Scientist: The surface our antibody Fv covers is a mostly helical patch on a MarR family transcriptional regulator from Methylobacterium.

The target sequence is MTSSAQRDGLGVSGLSAAPGPATPSPVTASPVTPSPVTPSPAPRRADGVAAAPAHGLGSDDLIELLFFAYRDFVGDPDRILAAYGFGRAHHRVLHFVDRYPGLTIAELLDILRITKQSLNRVLKDLIGQGYVAQKTGPSDRRQRLLYCTPSGAELAADLTRVQARRLARALAAPDALGSPEDFLMAMIEPEDRAAVRRLMARRGSSAGGDA

The starting design is VH: DVQLQESGPSLVKPSQTLSLTCSVTGDPSSVVALSWIRKFPGNRLEYMGYVNEAGSAYYNPSLKSRISITRDTSKNQYYLDLNSVTTEDTATYYCANFGGSYWGQGTLVTVSA VL: DIVLTQSPATLSVTPGNSVSLSCRASQSVHFLVHWYQQKSHESPRLLIKYAEDLMSGIPSRFSGSGSGTDFTLSINSVETEDFGMYFCQQLPTKNFTFGGGTKLEIK

Predicted complex (target, then binder):
Amino acid sequence: MTSSAQRDGLGVSGLSAAPGPATPSPVTASPVTPSPVTPSPAPRRADGVAAAPAHGLGSDDLIELLFFAYRDFVGDPDRILAAYGFGRAHHRVLHFVDRYPGLTIAELLDILRITKQSLNRVLKDLIGQGYVAQKTGPSDRRQRLLYCTPSGAELAADLTRVQARRLARALAAPDALGSPEDFLMAMIEPEDRAAVRRLMARRGSSAGGDA
Amino acid sequence: DVQLQESGPSLVKPSQTLSLTCSVTGDPSSVVALSWIRKFPGNRLEYMGYVNEAGSAYYNPSLKSRISITRDTSKNQYYLDLNSVTTEDTATYYCANFGGSYWGQGTLVTVSA
Amino acid sequence: DIVLTQSPATLSVTPGNSVSLSCRASQSVHFLVHWYQQKSHESPRLLIKYAEDLMSGIPSRFSGSGSGTDFTLSINSVETEDFGMYFCQQLPTKNFTFGGGTKLEIK
Repeated sequence: MTSSAQRDGLGVSGLSAAPGPATPSPVTASPVTPSPVTPSPAPRRADGVAAAPAHGLGSDDLIELLFFAYRDFVGDPDRILAAYGFGRAHHRVLHFVDRYPGLTIAELLDILRITKQSLNRVLKDLIGQGYVAQKTGPSDRRQRLLYCTPSGAELAADLTRVQARRLARALAAPDALGSPEDFLMAMIEPEDRAAVRRLMARRGSSAGGDA
Repeated sequence: DVQLQESGPSLVKPSQTLSLTCSVTGDPSSVVALSWIRKFPGNRLEYMGYVNEAGSAYYNPSLKSRISITRDTSKNQYYLDLNSVTTEDTATYYCANFGGSYWGQGTLVTVSA
Repeated sequence: DIVLTQSPATLSVTPGNSVSLSCRASQSVHFLVHWYQQKSHESPRLLIKYAEDLMSGIPSRFSGSGSGTDFTLSINSVETEDFGMYFCQQLPTKNFTFGGGTKLEIK
């Protein structure tokens, strides 16, 4: 048992402006008011024929779709990272260090928009477990340059592939490039889409109340 | 280019401790956490546990009271100790890196009076 | 405890034919399944990571699919070098248990 993806790198990293509640529970304990409009536009037809533009969807629908798409997008690497005792902050560091070998601490802080204390904690874990190495700069011995080890590069590749897998499936969906909501729905785990649609429809059926 | 090699006794008496060594050669930075797995007669595989670069270990609960997995970073070696063995511990023992990409050749250990 | 059930236990096939090997988990493991091959007198060889990711150097006739509880390893046009044992492994718990294996043998 050990630390795992439940570190929920979401809150502790300070990086994520991830939309969404502190906990994911679309418990159907919906915000009672307000409800989306009764005449939900039919932005997509069941047969995949291009629907009329989703002009009837409000920004609230996109906010929730972004939350659910993000949840599943980061959930995939979280599941891999749990076995390593790593979280989202470790993933973000590993990703950029793998993609940009020789990044300095200062450059990585600029990319991640986190505190130096938070970054140092994550780097200690990654270096201590052998996934990241640091070297002094060739012209400045105070400069720390960051590199993935072979084991770190392997882990980074696994994390990238599982995220690329979800992106590829979403981009292959009918009408995925036609609208943001079609793309975001396609990012959601297929088995969860019906529940998300039902949640959003509750907002639509009671939204007529505001009218 | 990394190689893993198990070594240790091929015969152990019941109630004794089975001790094996996994030696890592080539590029040891490709192996930063090390697992032990065994294959019983009849082709069943059992995951035994691992130790990571920081020296933290995880053990299969069915073995937890009898198993120890350790490392010596200066020698690029990892160790399996299994206490109080019985004939049911007869198996081929493998070391593998944590991700499963590199495996040793395996060593058959027979537990017999 | 997550139990992986592989079926069939033995699968006889004529080279050139295609086969599918099943791995079923007792509870959801999401995509967290690896597949291994073990030929006679050899160590296990990782074929597929995380349900679908084919390892470098593994022939493209191998593929993996599935999520949740049901996983499949497919071999398109089996070759004589493919005969041996196949194991799935679950990863969501640190006790990375294996399935009982499927023996692929020549018909």

Colleague: Structures and outcomes here are all computer predictions, not measurements. Antibody residues are marked heavy or light, and numbering is sequential along each chain.

Scientist: In the first trial, do heavy S29G and light F31I improve binding, or are they a liability?

Colleague: A large predicted liability. The heavy S29 backbone hydrogen-bonds to target S151, and light F31 lies against target D76, R79, I80 and V162. The variant has no reliable placement. Glycine may loosen its loop, and isoleucine may cover less than the ring.

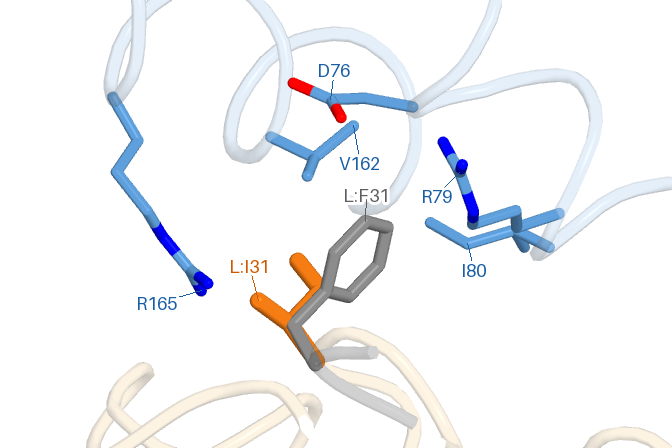
Light F31I is shown by target D76, R79, I80 and V162, with the old side chain gray, the new orange and the target blue. Each close-up shows one of several predicted models, with close polar atoms joined by dashes; the description keeps to bonds found in a majority of the models.

Scientist: What's the likely effect of heavy N97H, light E52Y and light K94S?

Colleague: Likely a loss in binding. Light Y52 still touches target R165 but cannot replace glutamate's salt bridge. The other two positions make little or no contact either way. The antibody shifts, losing backbone hydrogen bonds to target S151 and R165.

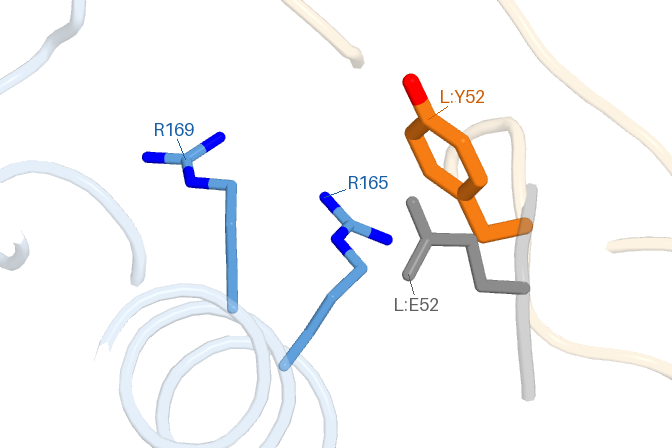
Light E52Y is shown with target R165 and R169.

Scientist: Heavy E53N with heavy G99S: good idea or bad?

Colleague: Good idea; predicted affinity rises. Heavy N53 stays against target Q129, while heavy S99 in CDR-H3 hydrogen-bonds to target E154, where glycine had no lasting contact. A hydroxyl suits that carboxylate, though either substitution could be responsible. The pose adjusts, and heavy N52 gains a hydrogen bond to target Q129. This becomes the working design.

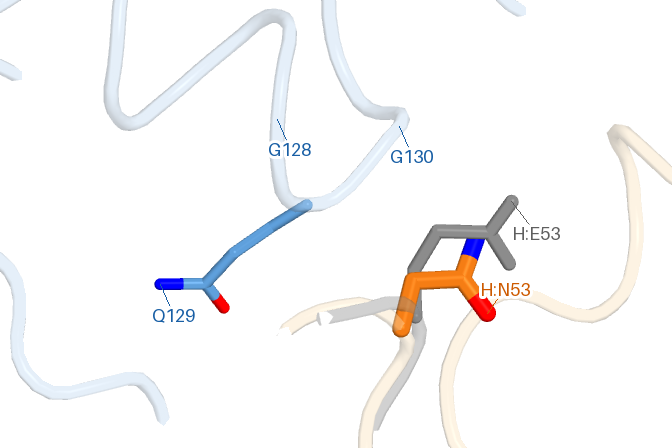
Heavy E53N is shown with target G128, Q129 and G130.

Scientist: Do heavy Y50D, heavy N52L and light E52T help or hurt?

Colleague: They hurt badly in the prediction, leaving no dependable pose. Heavy Y50 only grazes target A83, but leucine cannot make heavy N52's hydrogen bond, and threonine cannot make light E52's salt bridges to target R165 and R169. Any of the three may contribute.

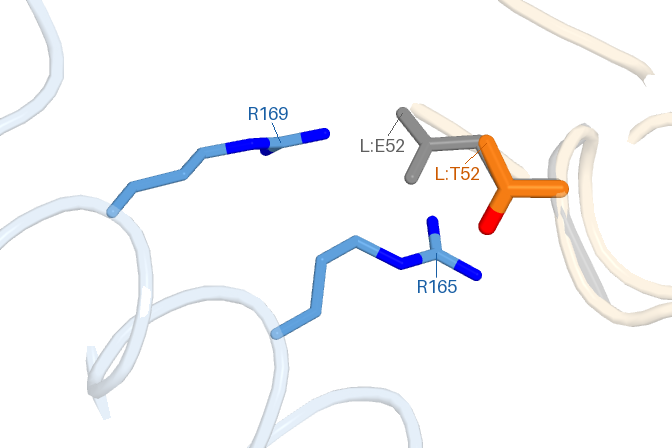
Light E52T is overlaid on the earlier pose beside target R165 and R169.

Scientist: What should we expect from light F31Q and light D53Y?

Colleague: Likely weaker binding. Light Q31 keeps only target V162 from the ring's partners. Light Y53 touches target R161 and hydrogen-bonds to its backbone, but aspartate's salt bridges to target R161 and R165 are gone. Both losses plausibly matter.

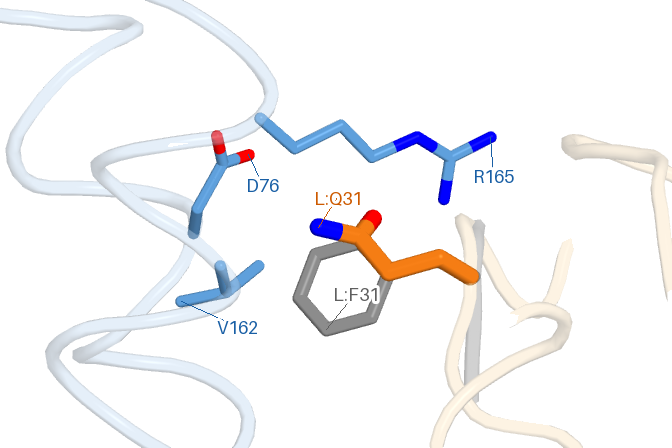
Light F31Q is shown with target D76, V162 and R165.

Scientist: Heavy N53S and light K49R: a good move?

Colleague: A bad one; predicted binding drops sharply. Heavy N53 rests on target Q129, and light K49, in the framework, forms salt bridges with target E154 and D158. Arginine keeps the charge, so shape might matter, but with no trustworthy pose the contacts cannot explain it.

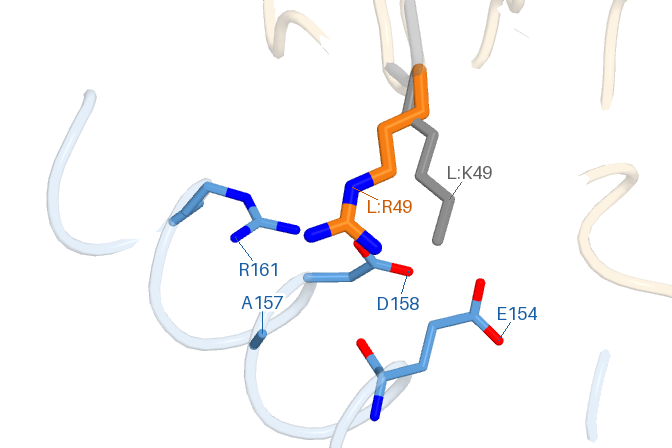
Light K49R is overlaid on the earlier pose near target E154, D158 and R161.

Scientist: Are heavy N52L, heavy F98L and light P92S an improvement or a liability?

Colleague: A predicted improvement. Heavy L52 trades the hydrogen bond to target Q129 for packing against target Y84. Heavy L98 keeps phenylalanine's contact with that tyrosine but releases target A83. In the shifted pose, heavy Y50 settles on that alanine and hydrogen-bonds to its backbone. Light position 92 stays out of contact.

Two leucines against an aromatic ring may make a favorable hydrophobic cluster. Heavy N52L also appears in an earlier losing trial, so its company seems to matter. All three join the working design.

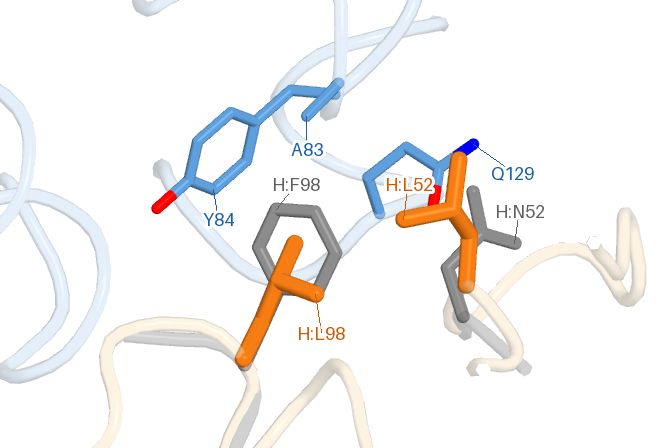
Heavy F98L and N52L are shown with target A83, Y84 and Q129.

Scientist: What's the likely effect of heavy Y50P, light F31M and light L32I?

Colleague: Likely a loss. Proline gives up heavy Y50's hold on target A83, and neighboring CDR-H2 residues lose their packing on target Y84 and backbone bonds to target Q129. Light M31 loses target R79, while light I32 keeps leucine's contacts with target R79 and I80.

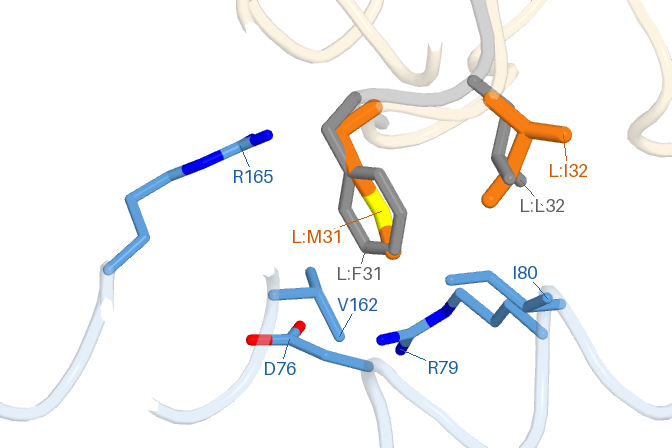
Light F31M and L32I are shown with target D76, R79, I80 and V162.

Scientist: Heavy S30N, light F31L and light L32P: good idea or bad?

Colleague: Bad idea; modelled binding falls steeply, with no credible pose. In the working design, heavy S30 bonds to target S151 through its backbone, and both light residues cover target R79 and I80. Removing the ring and adding proline could distort CDR-L1.

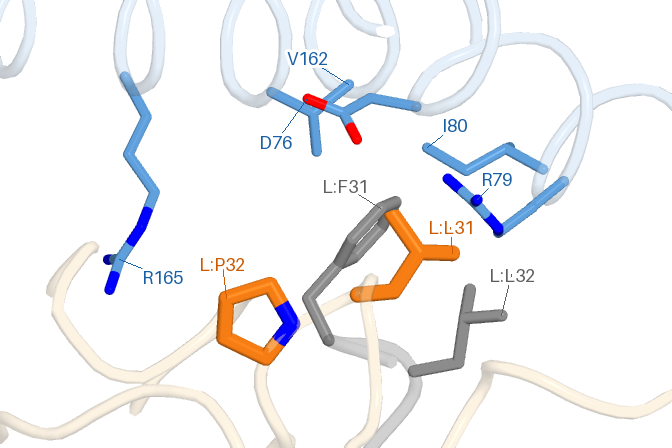
Light F31L and L32P are shown with target D76, R79, I80 and V162.

Scientist: Do heavy Y50V, heavy S101H and light S92V improve binding?

Colleague: They're a predicted liability. Valine has neither tyrosine's reach nor its hydroxyl, and the target A83 contact disappears, along with heavy L52's packing on target Y84. Heavy H101 merely brushes target E154, where serine makes a hydrogen bond. Light position 92 remains uninvolved.

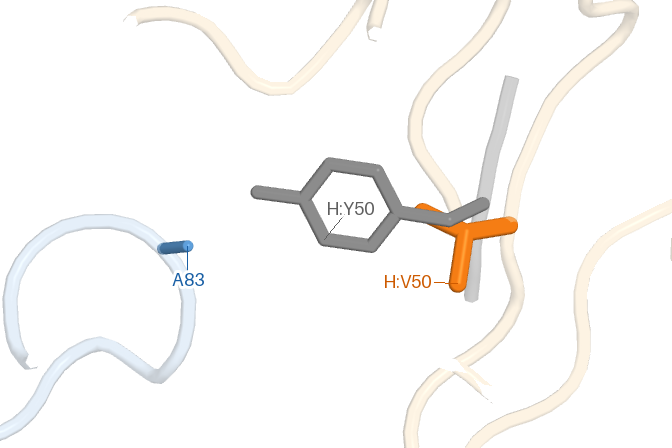
Heavy Y50V is shown with target A83.

Scientist: What's the likely result of light Y50K and light K94N?

Colleague: Likely a large loss, and the variant cannot be placed reliably. Light Y50 lies against target I80 and D158, with a backbone hydrogen bond to target R165, whereas light K94 only skims target A82 and A83. Replacing the ring with a positive charge near that arginine is the more plausible cause.

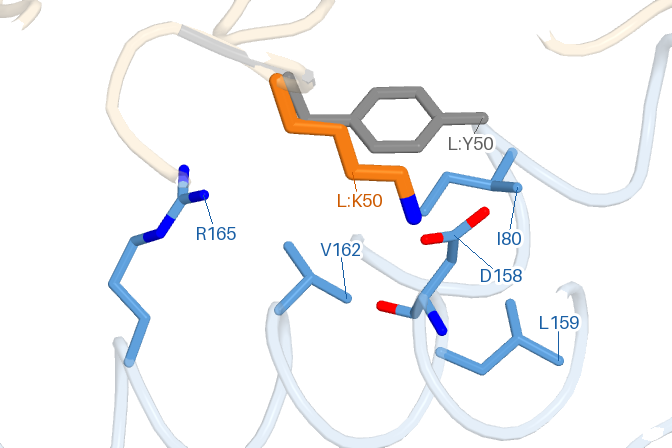
Light Y50K is overlaid on the earlier pose near target I80, D158 and R165.

Scientist: Heavy L52S with light D53E: good or bad for binding?

Colleague: Bad; computed binding drops a long way, and the pose is unresolved. Serine probably cannot cover target Y84 as leucine does. Glutamate keeps light D53's charge, but its extra length might fit target R161 and R165 poorly.

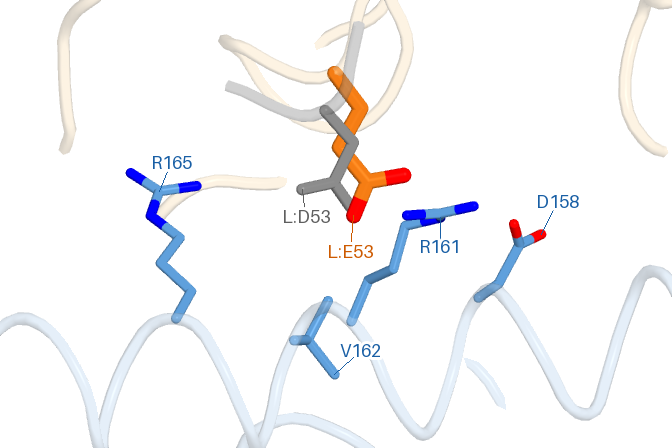
Light D53E is shown with target R161 and R165.

Scientist: Do heavy Y50K and heavy N53I help or hinder?

Colleague: They're predicted to hinder. Lysine scarcely reaches target A83. Isoleucine still lies on target Q129, but heavy N53's hydrogen bonds to that residue and the target G128 backbone vanish. Heavy L52 again leaves target Y84, suggesting that these CDR-H2 contacts depend on one another.

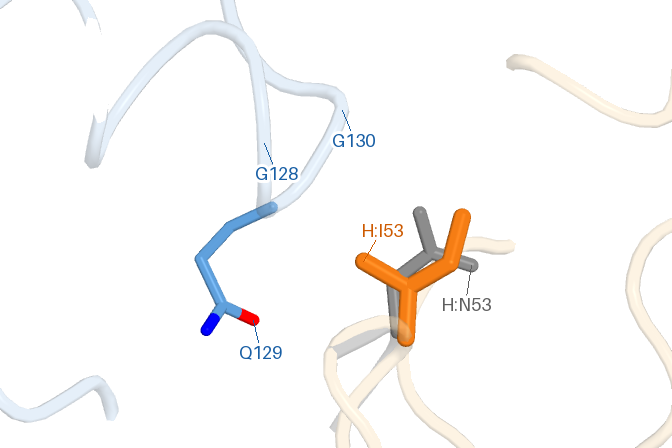
Heavy N53I is shown with target G128, Q129 and G130.

Scientist: What should heavy Y58H, light L32S and light T93S do?

Colleague: Likely no real change. Light S32 gives up leucine's packing on target R79 and I80 and just grazes the arginine, so that packing appears dispensable here. The other positions have no lasting contact before or after. The working design stays as it is.

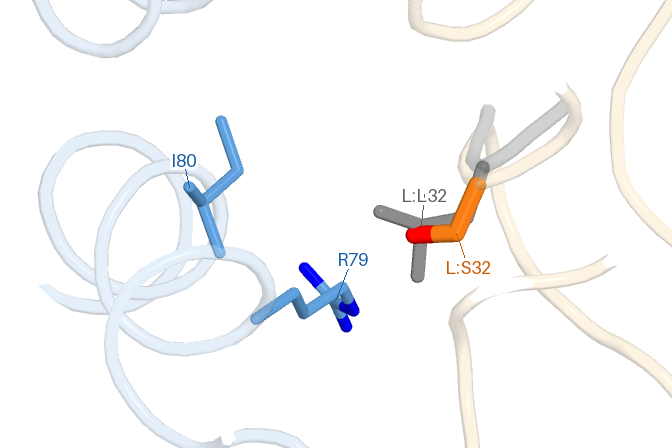
Light L32S is shown with target R79 and I80.

Scientist: Light L32E, light K49Q and light S92R: good idea or bad?

Colleague: Bad idea; expected binding is far weaker, with no convincing pose. Glutamine cannot keep light K49's salt bridges to target E154 and D158, and light E32 would put a charge beside hydrophobic target I80. Light S92 has no steady contact to lose, though arginine adds bulk and charge.

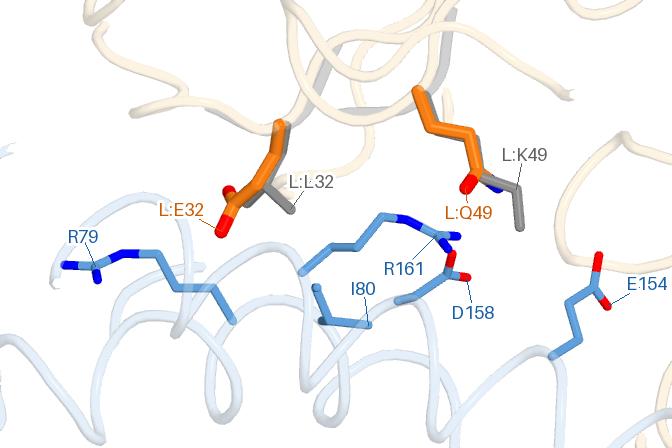
Light K49Q and L32E are overlaid on the earlier pose near target R79, I80, E154 and D158.

Scientist: Which design comes out best overall?

Colleague: The one carrying heavy N52L, E53N, F98L and G99S with light P92S. Its predicted binding is far better than the start's, and its interface is modelled with confidence.

Its sequence is VH: DVQLQESGPSLVKPSQTLSLTCSVTGDPSSVVALSWIRKFPGNRLEYMGYVLNAGSAYYNPSLKSRISITRDTSKNQYYLDLNSVTTEDTATYYCANLSGSYWGQGTLVTVSA VL: DIVLTQSPATLSVTPGNSVSLSCRASQSVHFLVHWYQQKSHESPRLLIKYAEDLMSGIPSRFSGSGSGTDFTLSINSVETEDFGMYFCQQLSTKNFTFGGGTKLEIK

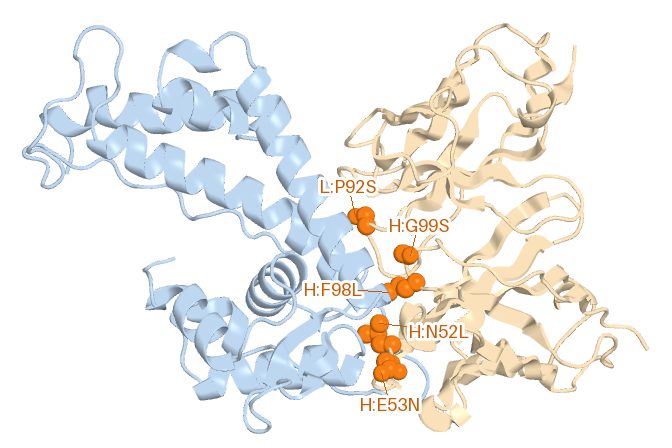
The final complex is shown with the target pale blue, the antibody pale orange and the side chains that differ from the start as orange spheres.

Scientist: So what does this target want from a binder?

Colleague: The substitutions come in groups, so individual roles are inferred. On the heavy chain, the predictions favor leucines at 52 and 98 against target Y84, tyrosine at 50 on target A83, and asparagine at 53 by target G128 and Q129. They also favor small hydroxyl side chains at heavy 99 and 101 for target E154, and a CDR-H1 backbone that meets target S151.

On the light chain, they favor aromatic rings at 31 and 50 around target I80, lysine at 49 for target E154 and D158, and the acidic pair E52 and D53 facing target R161 and R165. Light 32 appears to tolerate serine. The predictions argue against removing those rings or heavy Y50, neutralizing the salt bridges, putting proline at contact positions, or assuming that a swap is harmless because it preserves charge.